A nanobody against a VapC family toxin

The target was a VapC family toxin of a type II toxin-antitoxin system, from a Chloroflexota bacterium.

Target sequence: MPTILVDTWAWLALNYKGDQDYQRAQMANRELLEQNYNYVTTNFVLDETYTLLRRRAYAQRSIEFGREIQQVISMGGLELLTITPDIEQDAWRIFEKYHDLSGLSYTDCTSFAVMHLLKIQEVFSNDKHFTVMGFTRRPF

Starting nanobody, numbered sequentially like the target: EVQLVESGGGLVQAGESLRLSCAASGSKSNIQIMGWYRQPPGKQREGVAAIALIGLMYYAESVKGRFAISKANAKNTVYLQMNSLRPEDTAVYYCKVMASDDSYWGQGTQVTVSS

Structure prediction before any mutation:
């Protein structure tokens, strides 16, 4: 019943054994699934994930990930939240407001906007920006 | 290239349990999703449960809380624990494996639940 937004960090860490956080992400994933968390993600998070997985691992790995994710979404095992123009407007306001926050991505800002709109408090991520914005990070 | 070996079906009384297993062989394909479908008598095949490589799971609404899917990654084997079986669960159960190259189906195993 609890809902968690899965961030780019988690997708990369779970799907590339060379990631320094691979083992930590695997353990956190097991705990969340045992606690019956509903996983959601966004199309912007997936866009970022495909690009980074291709660059950090290799193209075939990113393609395999994309095929798996689309199948899981189609089966109802993962909810894909589409970033709408209204959400983009809110994300842009956050992006401008926190111009001094080093390393803040536009994708993060779309996640902040969606999480606020849908009242999602938890994120599967190591990105401290989520904590700064008042969200609870797992496993951290 | 993936071969599937299913087991565990049979005839049981309502309220009893069965455990299905499906072992996938053919080591060159990356298996991404493993799952179970069923075809009740006179009906179309329907999805029952599936599990992705990272452990995300899907259950049909009619089986939530009664069925549990799990996998043993080292053996490329998926299990379906079916508890509190009802006559409505009577069907041929098919293993399906989605690999990076193609999807593969098992031959099916009969599950019959008598009242």
């Amino acid at each position: 019943m609890p809902t968690i937004l899965v961030d780019t960090w988690a997708w990369l860490a779970l799907n590339y054994k060379g990631d320094q956080d691979y083992q930590r992400a695997q353990m956190a994933n097991r705990e969340l699934l045992e606690q019956n968390y509903n996983y959601v993600t966004t199309n912007f998070v997936l866009d970022e994930t495909y690009t980074l997985l291709r660059r950090r691992a290799y193209a075939q790995r990113s393609i395999e990930f994309g095929r798996e994710i689309q199948q899981v979404i189609s089966m109802g095992g993962l909810e894909l939240l589409t970033i709408t123009p209204d959400i983009e407007q809110d994300a842009w306001r956050i992006f401008e407001k926190y111009h001094d926050l080093s390393g803040l991505s536009y994708t993060d800002c779309t996640s902040f906007a969606v999480m606020h709109l849908l009242k999602i408090q938890e994120v599967f991520s190591n990105d401290k920006h989520f904590t700064v914005m008042g969200f609870t990070r797992r496993p951290f | 290239e993936v071969q599937l070996v299913e087991s565990g079906g049979g005839l049981v009384q309502a309220g009893e349990s069965l455990r299905l297993s499906c072992a996938a062989s053919g080591s060159k394909s990356n298996i991404q999703i493993m799952g179970w479908y069923r075809q009740p008598p006179g009906k179309q095949r329907e999805g029952v449960a599936a599990i992705a490589l990272i452990g995300l799971m899907y259950y049909a609404e009619s089986v939530k809380g009664r069925f549990a899917i799990s996998k043993a990654n080292a053996k490329n084997t998926v299990y379906l624990q079916m508890n509190s079986l009802r006559p409505e669960d009577t069907a041929v159960y098919y293993c399906k494996v989605m690999a990076s190259d193609d999807s593969y189906w098992g031959q099916g195993t009969q599950v019959t639940v008598s009242s």

All structures and binding effects described here were computed, and none were measured.

The first mutant of the starting nanobody, the initial reference, combined Y58→W and M98→Y. Y58 in CDR2 had rested against target M75 and G76, and M98 in CDR3 against target Q71. The pair was predicted to impair binding. No reliable complex emerged to show why, and the reference was kept.

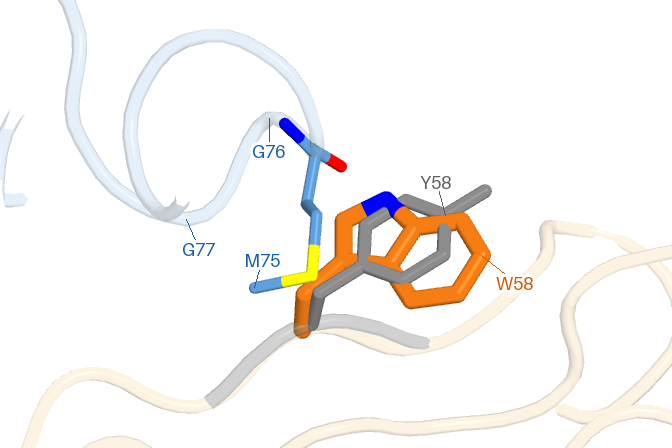
Y58→W laid onto the reference pose near target M75, G76 and G77, with the old side chain gray, the new one orange and target residues blue. Only one of the repeated predictions is pictured each time, with dashes for its possible hydrogen bonds; the description keeps to bonds found in a majority of the models.

Q32→E altered a CDR1 residue that had hydrogen-bonded to the backbone of target E64. Its predicted effect on binding was about neutral, so the reference stood. The glutamate gave up that bond and lay against the like-charged target E68, while nanobody L53 gained contacts with target F65, E68 and I69. Gains and losses may have cancelled.

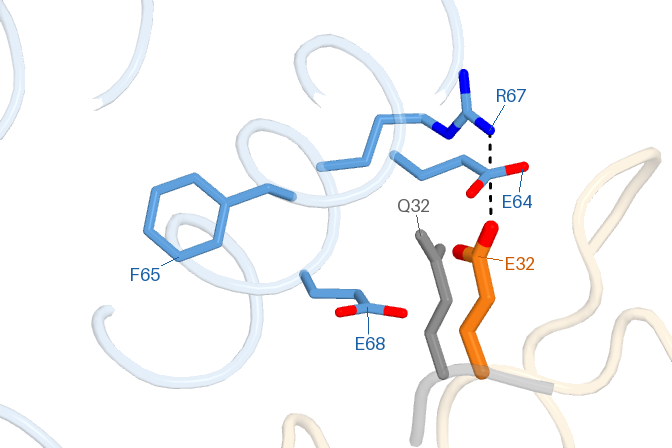
Q32→E with target E64, F65, R67 and E68.

L53→V, L56→I and M98→L came together. The backbone of L53 had bonded to target E68, L56 had touched target Y39 and V72, and M98 had met target Q71. Following these mutations, predicted binding was greatly reduced and the mutant was dropped. Although every side chain stayed hydrophobic, no dependable binding mode was found, and the cause remained unclear.

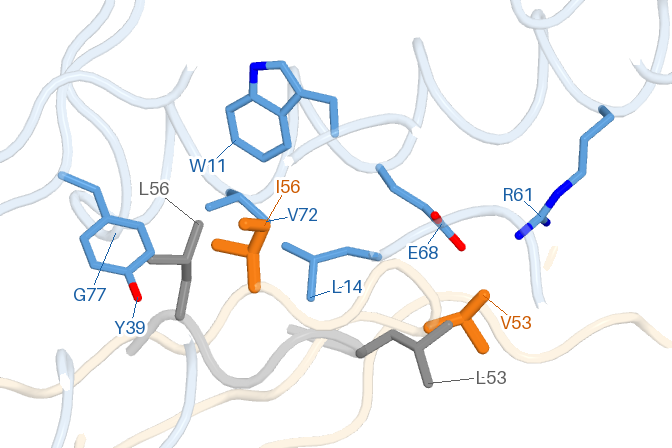
L56→I and L53→V with target W11, Y39, E68 and V72.

Q32→E was next combined with I33→V and A52→S. Besides the bond from Q32 to target E64, the old contacts were I33 with target Q71 and M75, and A52 with target E68. In the model this set enhanced binding, and it became the reference. E32 lay against target R67, V33 kept only Q71, and S52 hydrogen-bonded to E68. Nanobody I54 also gained a backbone bond to target Q26, and nanobody K64 reached target M1. A small hydroxyl suits a neighboring carboxylate, but its share of the gain was not isolated.

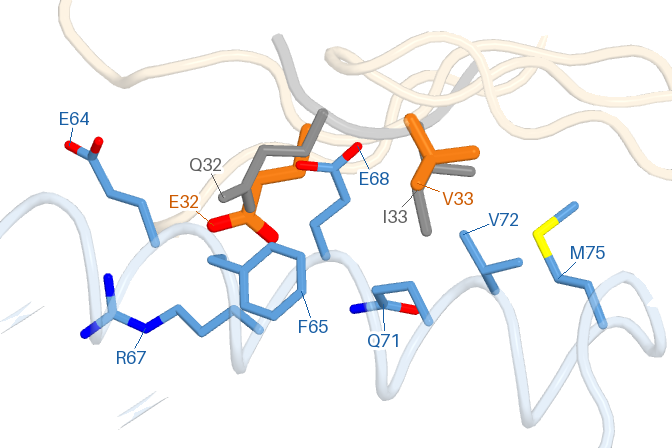
I33→V and Q32→E with target E64, R67, Q71 and M75.

S52→N replaced the serine that touched and hydrogen-bonded to target E68. Against the reference, the computed effect was a large reduction in binding, and serine stayed. The mutant could not be placed reliably. Since alanine and serine had both been accommodated, asparagine was probably too large for the space.

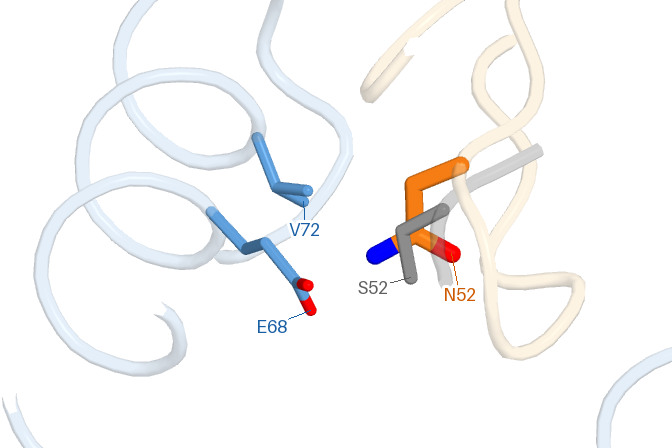
S52→N with target E68 and V72.

E32→Q, V33→T and G55→E changed residues that had, respectively, touched target R67, touched target Q71 and bonded through the backbone to target N29. Predicted binding then fell sharply, and none was retained. With no trustworthy complex, the loss could not be traced to any one mutation.

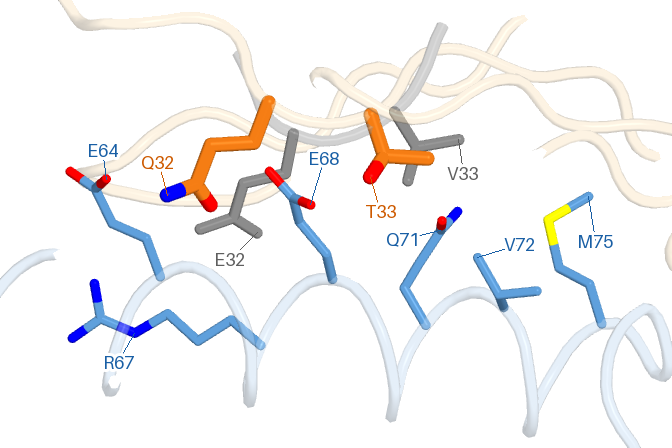
E32→Q and V33→T with target R67, E68 and Q71.

L53→A, I54→S and G55→H rewrote the tip of CDR2. The backbones of L53 and G55 had bonded to target E68 and N29, respectively. I54 had nestled among target W11, L14, N15, F65 and E68, with backbone bonds to Q26 and E68. The modelled mutant appeared to bind far more poorly and was discarded. Its placement was uncertain, but removing isoleucine from a largely hydrophobic pocket was a plausible contributor.

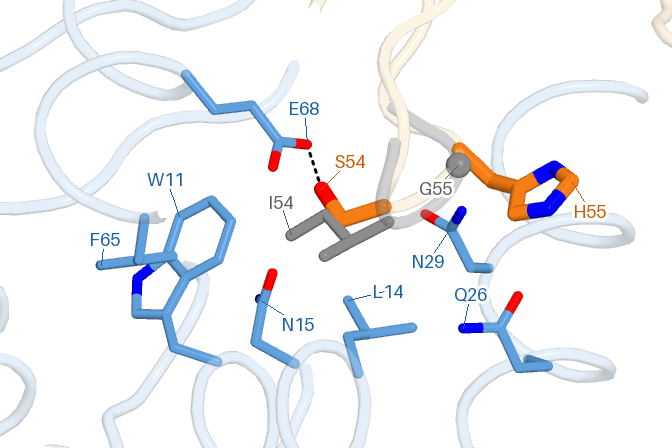
I54→S and G55→H with target W11, L14, Q26, N29 and F65.

L53→R changed a residue whose steady contact had been its backbone bond to target E68. The predicted effect was an improvement, making this mutant the reference. Arginine kept that bond and added a salt bridge to E68 and a hydrogen bond to target N15. Its long, positive side chain evidently reached polar partners that leucine could not use.

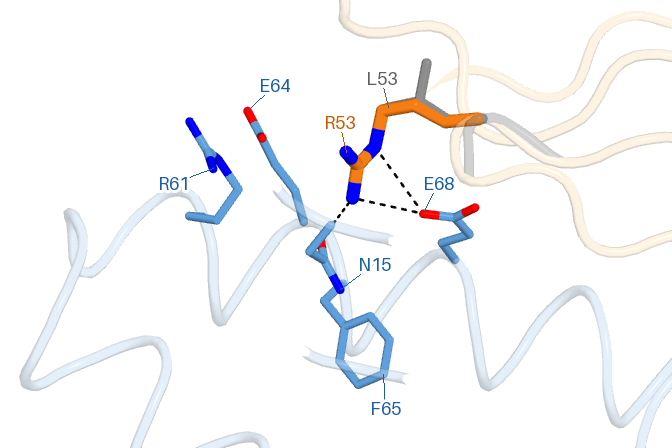
L53→R with target N15, R61, E64 and E68.

The next mutant carried E32→D, V33→T, L56→I and S100→D. E32 had touched target R67 and hydrogen-bonded to target Q71, which V33 also touched. L56 had sat against target W11, Y39 and V72, and S100 had grazed R67. Afterward, computed binding was much weaker, and the reference remained. D32 only brushed target E68 and Q71, and nanobody I54 lost its bond to target Q26 and its packing against E68. These losses apparently outweighed the additions: T33 bonded to Q71 and touched target M75, I56 reached target G77, and nanobody D101 formed a salt bridge with R67.

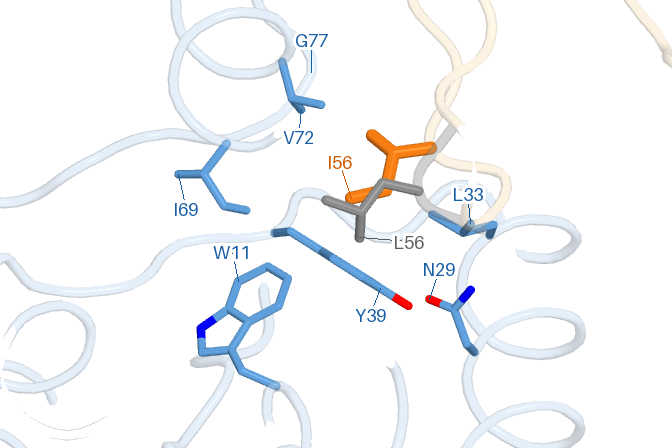
L56→I with target W11, Y39, V72 and G77.

G55→N was paired with M98→Y. The glycine backbone had bonded to target N29, and the methionine had touched target Q71 and M75. The pair was modelled as enhancing binding and was carried forward. N55 kept the backbone bond and added a hydrogen bond to target Q26, while Y98 touched only Q71. An amide suits these polar neighbors, though the two mutations' contributions were not separated.

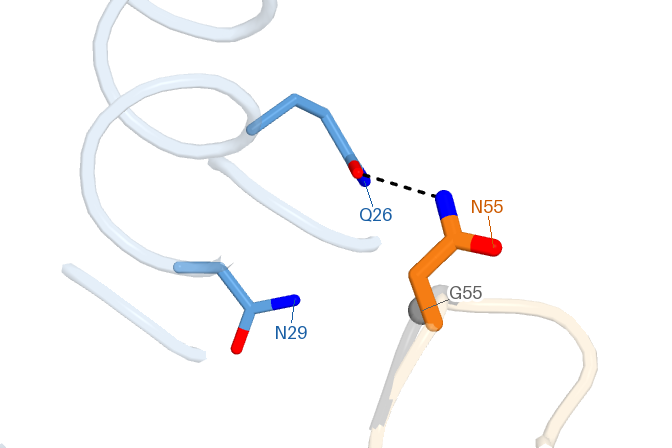
G55→N with target Q26 and N29.

L56→F put an aromatic ring where leucine had met target W11, Y39 and V72. Its predicted effect was a large loss of binding, so leucine was kept. Phenylalanine preserved those contacts and also reached target L14 and N29. The extra contacts may have reflected crowding in a pocket that leucine already filled.

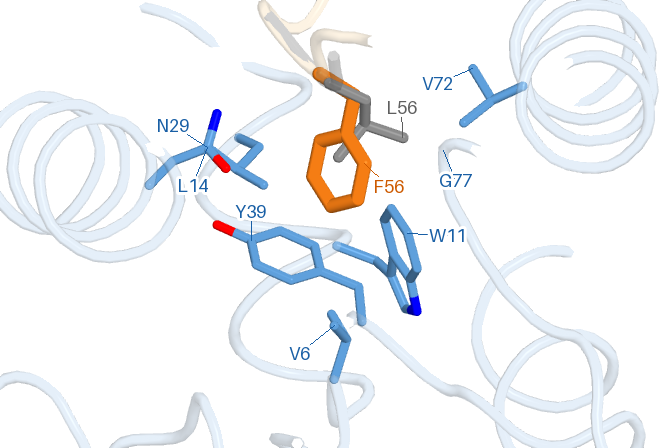
L56→F with target W11, L14, N29, Y39 and V72.

Y58→W was combined with A99→Q, D101→Y and S103→D. Y58 had covered target M75, G76 and G77, and D101 had formed a salt bridge with target R67, whereas A99 and S103 had no lasting target contact. Following these mutations, predicted binding was enhanced, and all four entered the reference. W58 kept the tyrosine's contacts and added a hydrogen bond to the M75 backbone. Y101 and Y98 both lay against R67, as aromatic rings often do with arginine, and nanobody E32 gained contact with target E64. Q99 and D103 stayed clear of the target. No single mutation could be credited, but W58 and Y98, unfavorable together in the starting nanobody, were accommodated in this background.

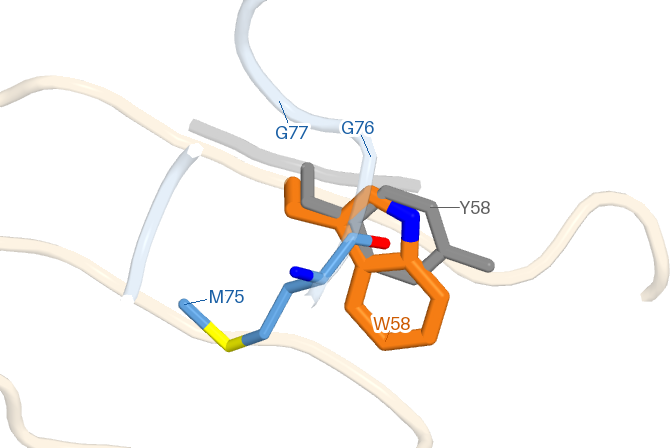
Y58→W with target M75, G76 and G77.

Y98→T shortened a side chain that had spanned target R67 and Q71. This appeared to impair binding in the model, and tyrosine remained. Threonine reached only Q71, and nanobody E32 lost contact with target E64, suggesting that the ring helped hold this side of the interface together.

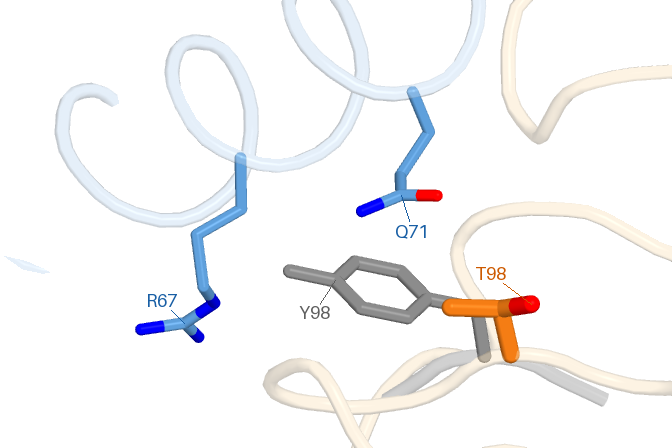
Y98→T with target R67 and Q71.

N30→M, S52→N, L56→I and Y101→F were made together. N30 and S52 had hydrogen-bonded to target E64 and E68, respectively, L56 had contacted target W11, Y39 and V72, and Y101 had touched target R67. The computed effect was a steep reduction in binding, leaving the reference unchanged. No credible complex was obtained. S52→N, damaging on its own earlier, might have been enough to explain this.

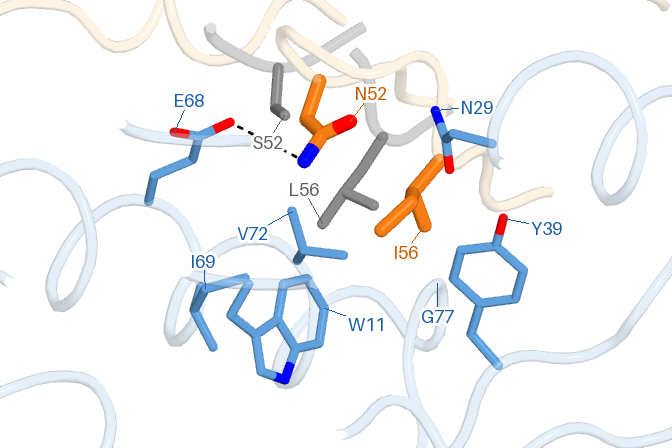
L56→I and S52→N with target W11, Y39, E68 and V72.

S29→L was paired with L56→F. Nanobody S29 had only skimmed target E64, while L56 had lain against target W11, Y39 and V72. With both mutations, predicted binding was reduced, and neither was adopted. L29 made no stable contact, and F56 again extended to target L14 and N29, consistent with the crowding inferred before.

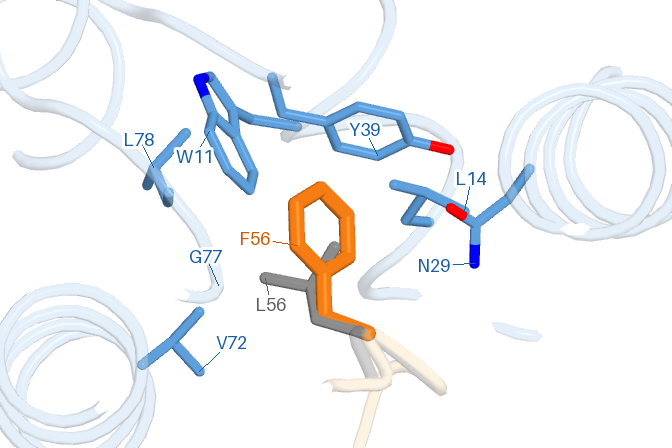
L56→F with target W11, L14, N29, Y39 and V72.

R53→L, I54→V, L56→G and Y101→E formed another mutant. R53 had bonded to target N15 and E68, I54 and L56 had filled the hollows on either side of target W11, and Y101 had touched target R67. The set was predicted to weaken binding severely and was not kept. The complex was too uncertain to interpret, although the mutations removed both a salt-bridging charge and much hydrophobic bulk.

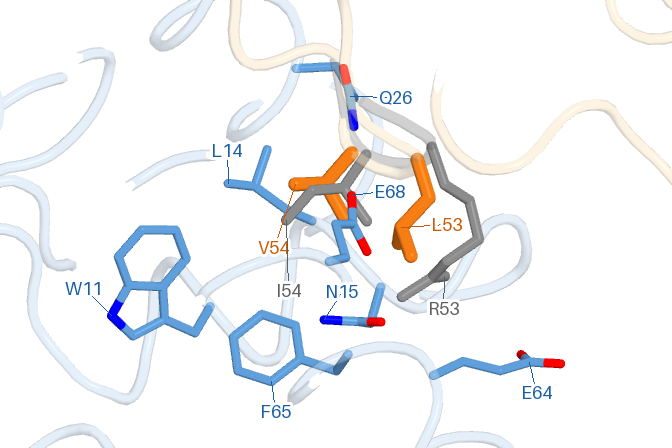
I54→V and R53→L laid onto the reference pose near target W11, N15, F65 and E68.

The best design was therefore the reference completed by Y58→W, A99→Q, D101→Y and S103→D, which also carried Q32→E, I33→V, A52→S, L53→R, G55→N and M98→Y. Its interface was modelled with confidence, and it was predicted to bind far better than the starting nanobody.

Final sequence: EVQLVESGGGLVQAGESLRLSCAASGSKSNIEVMGWYRQPPGKQREGVAAISRINLMWYAESVKGRFAISKANAKNTVYLQMNSLRPEDTAVYYCKVYQSYDDYWGQGTQVTVSS

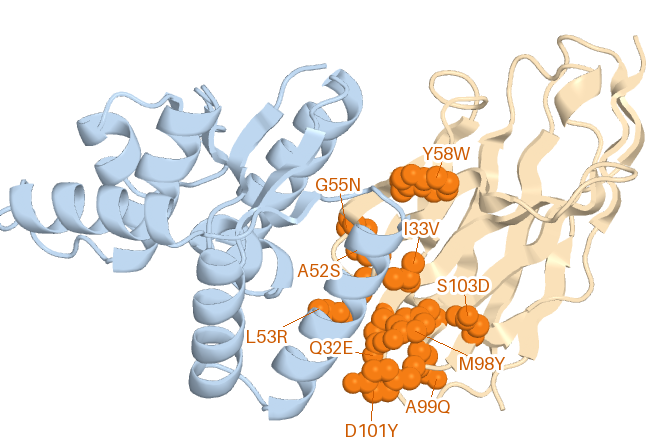
The whole final complex, with the target pale blue, the nanobody pale orange and side chains that differ from the start as orange spheres.

The predictions favored an interface carried chiefly by CDR2. Target E68 was best served by a small hydrogen-bond donor at nanobody position 52 and arginine at 53. The hydrophobic surface around target W11, F65, Y39 and V72 suited isoleucine at 54 and leucine at 56. The favored design also placed an amide at 55 beside target Q26, and tryptophan at 58 over target M75 to G77. Outside CDR2, nanobody N30 bonded to target E64, V33 touched target Q71, and target R67 was met by a salt bridge from E32 and by tyrosines at 98 and 101.

The clearest things to avoid, according to the predictions, were asparagine at 52, phenylalanine at 56 and threonine at 98. Shrinking I54 or exchanging L56 for isoleucine also accompanied large predicted losses, though only in combination with other mutations.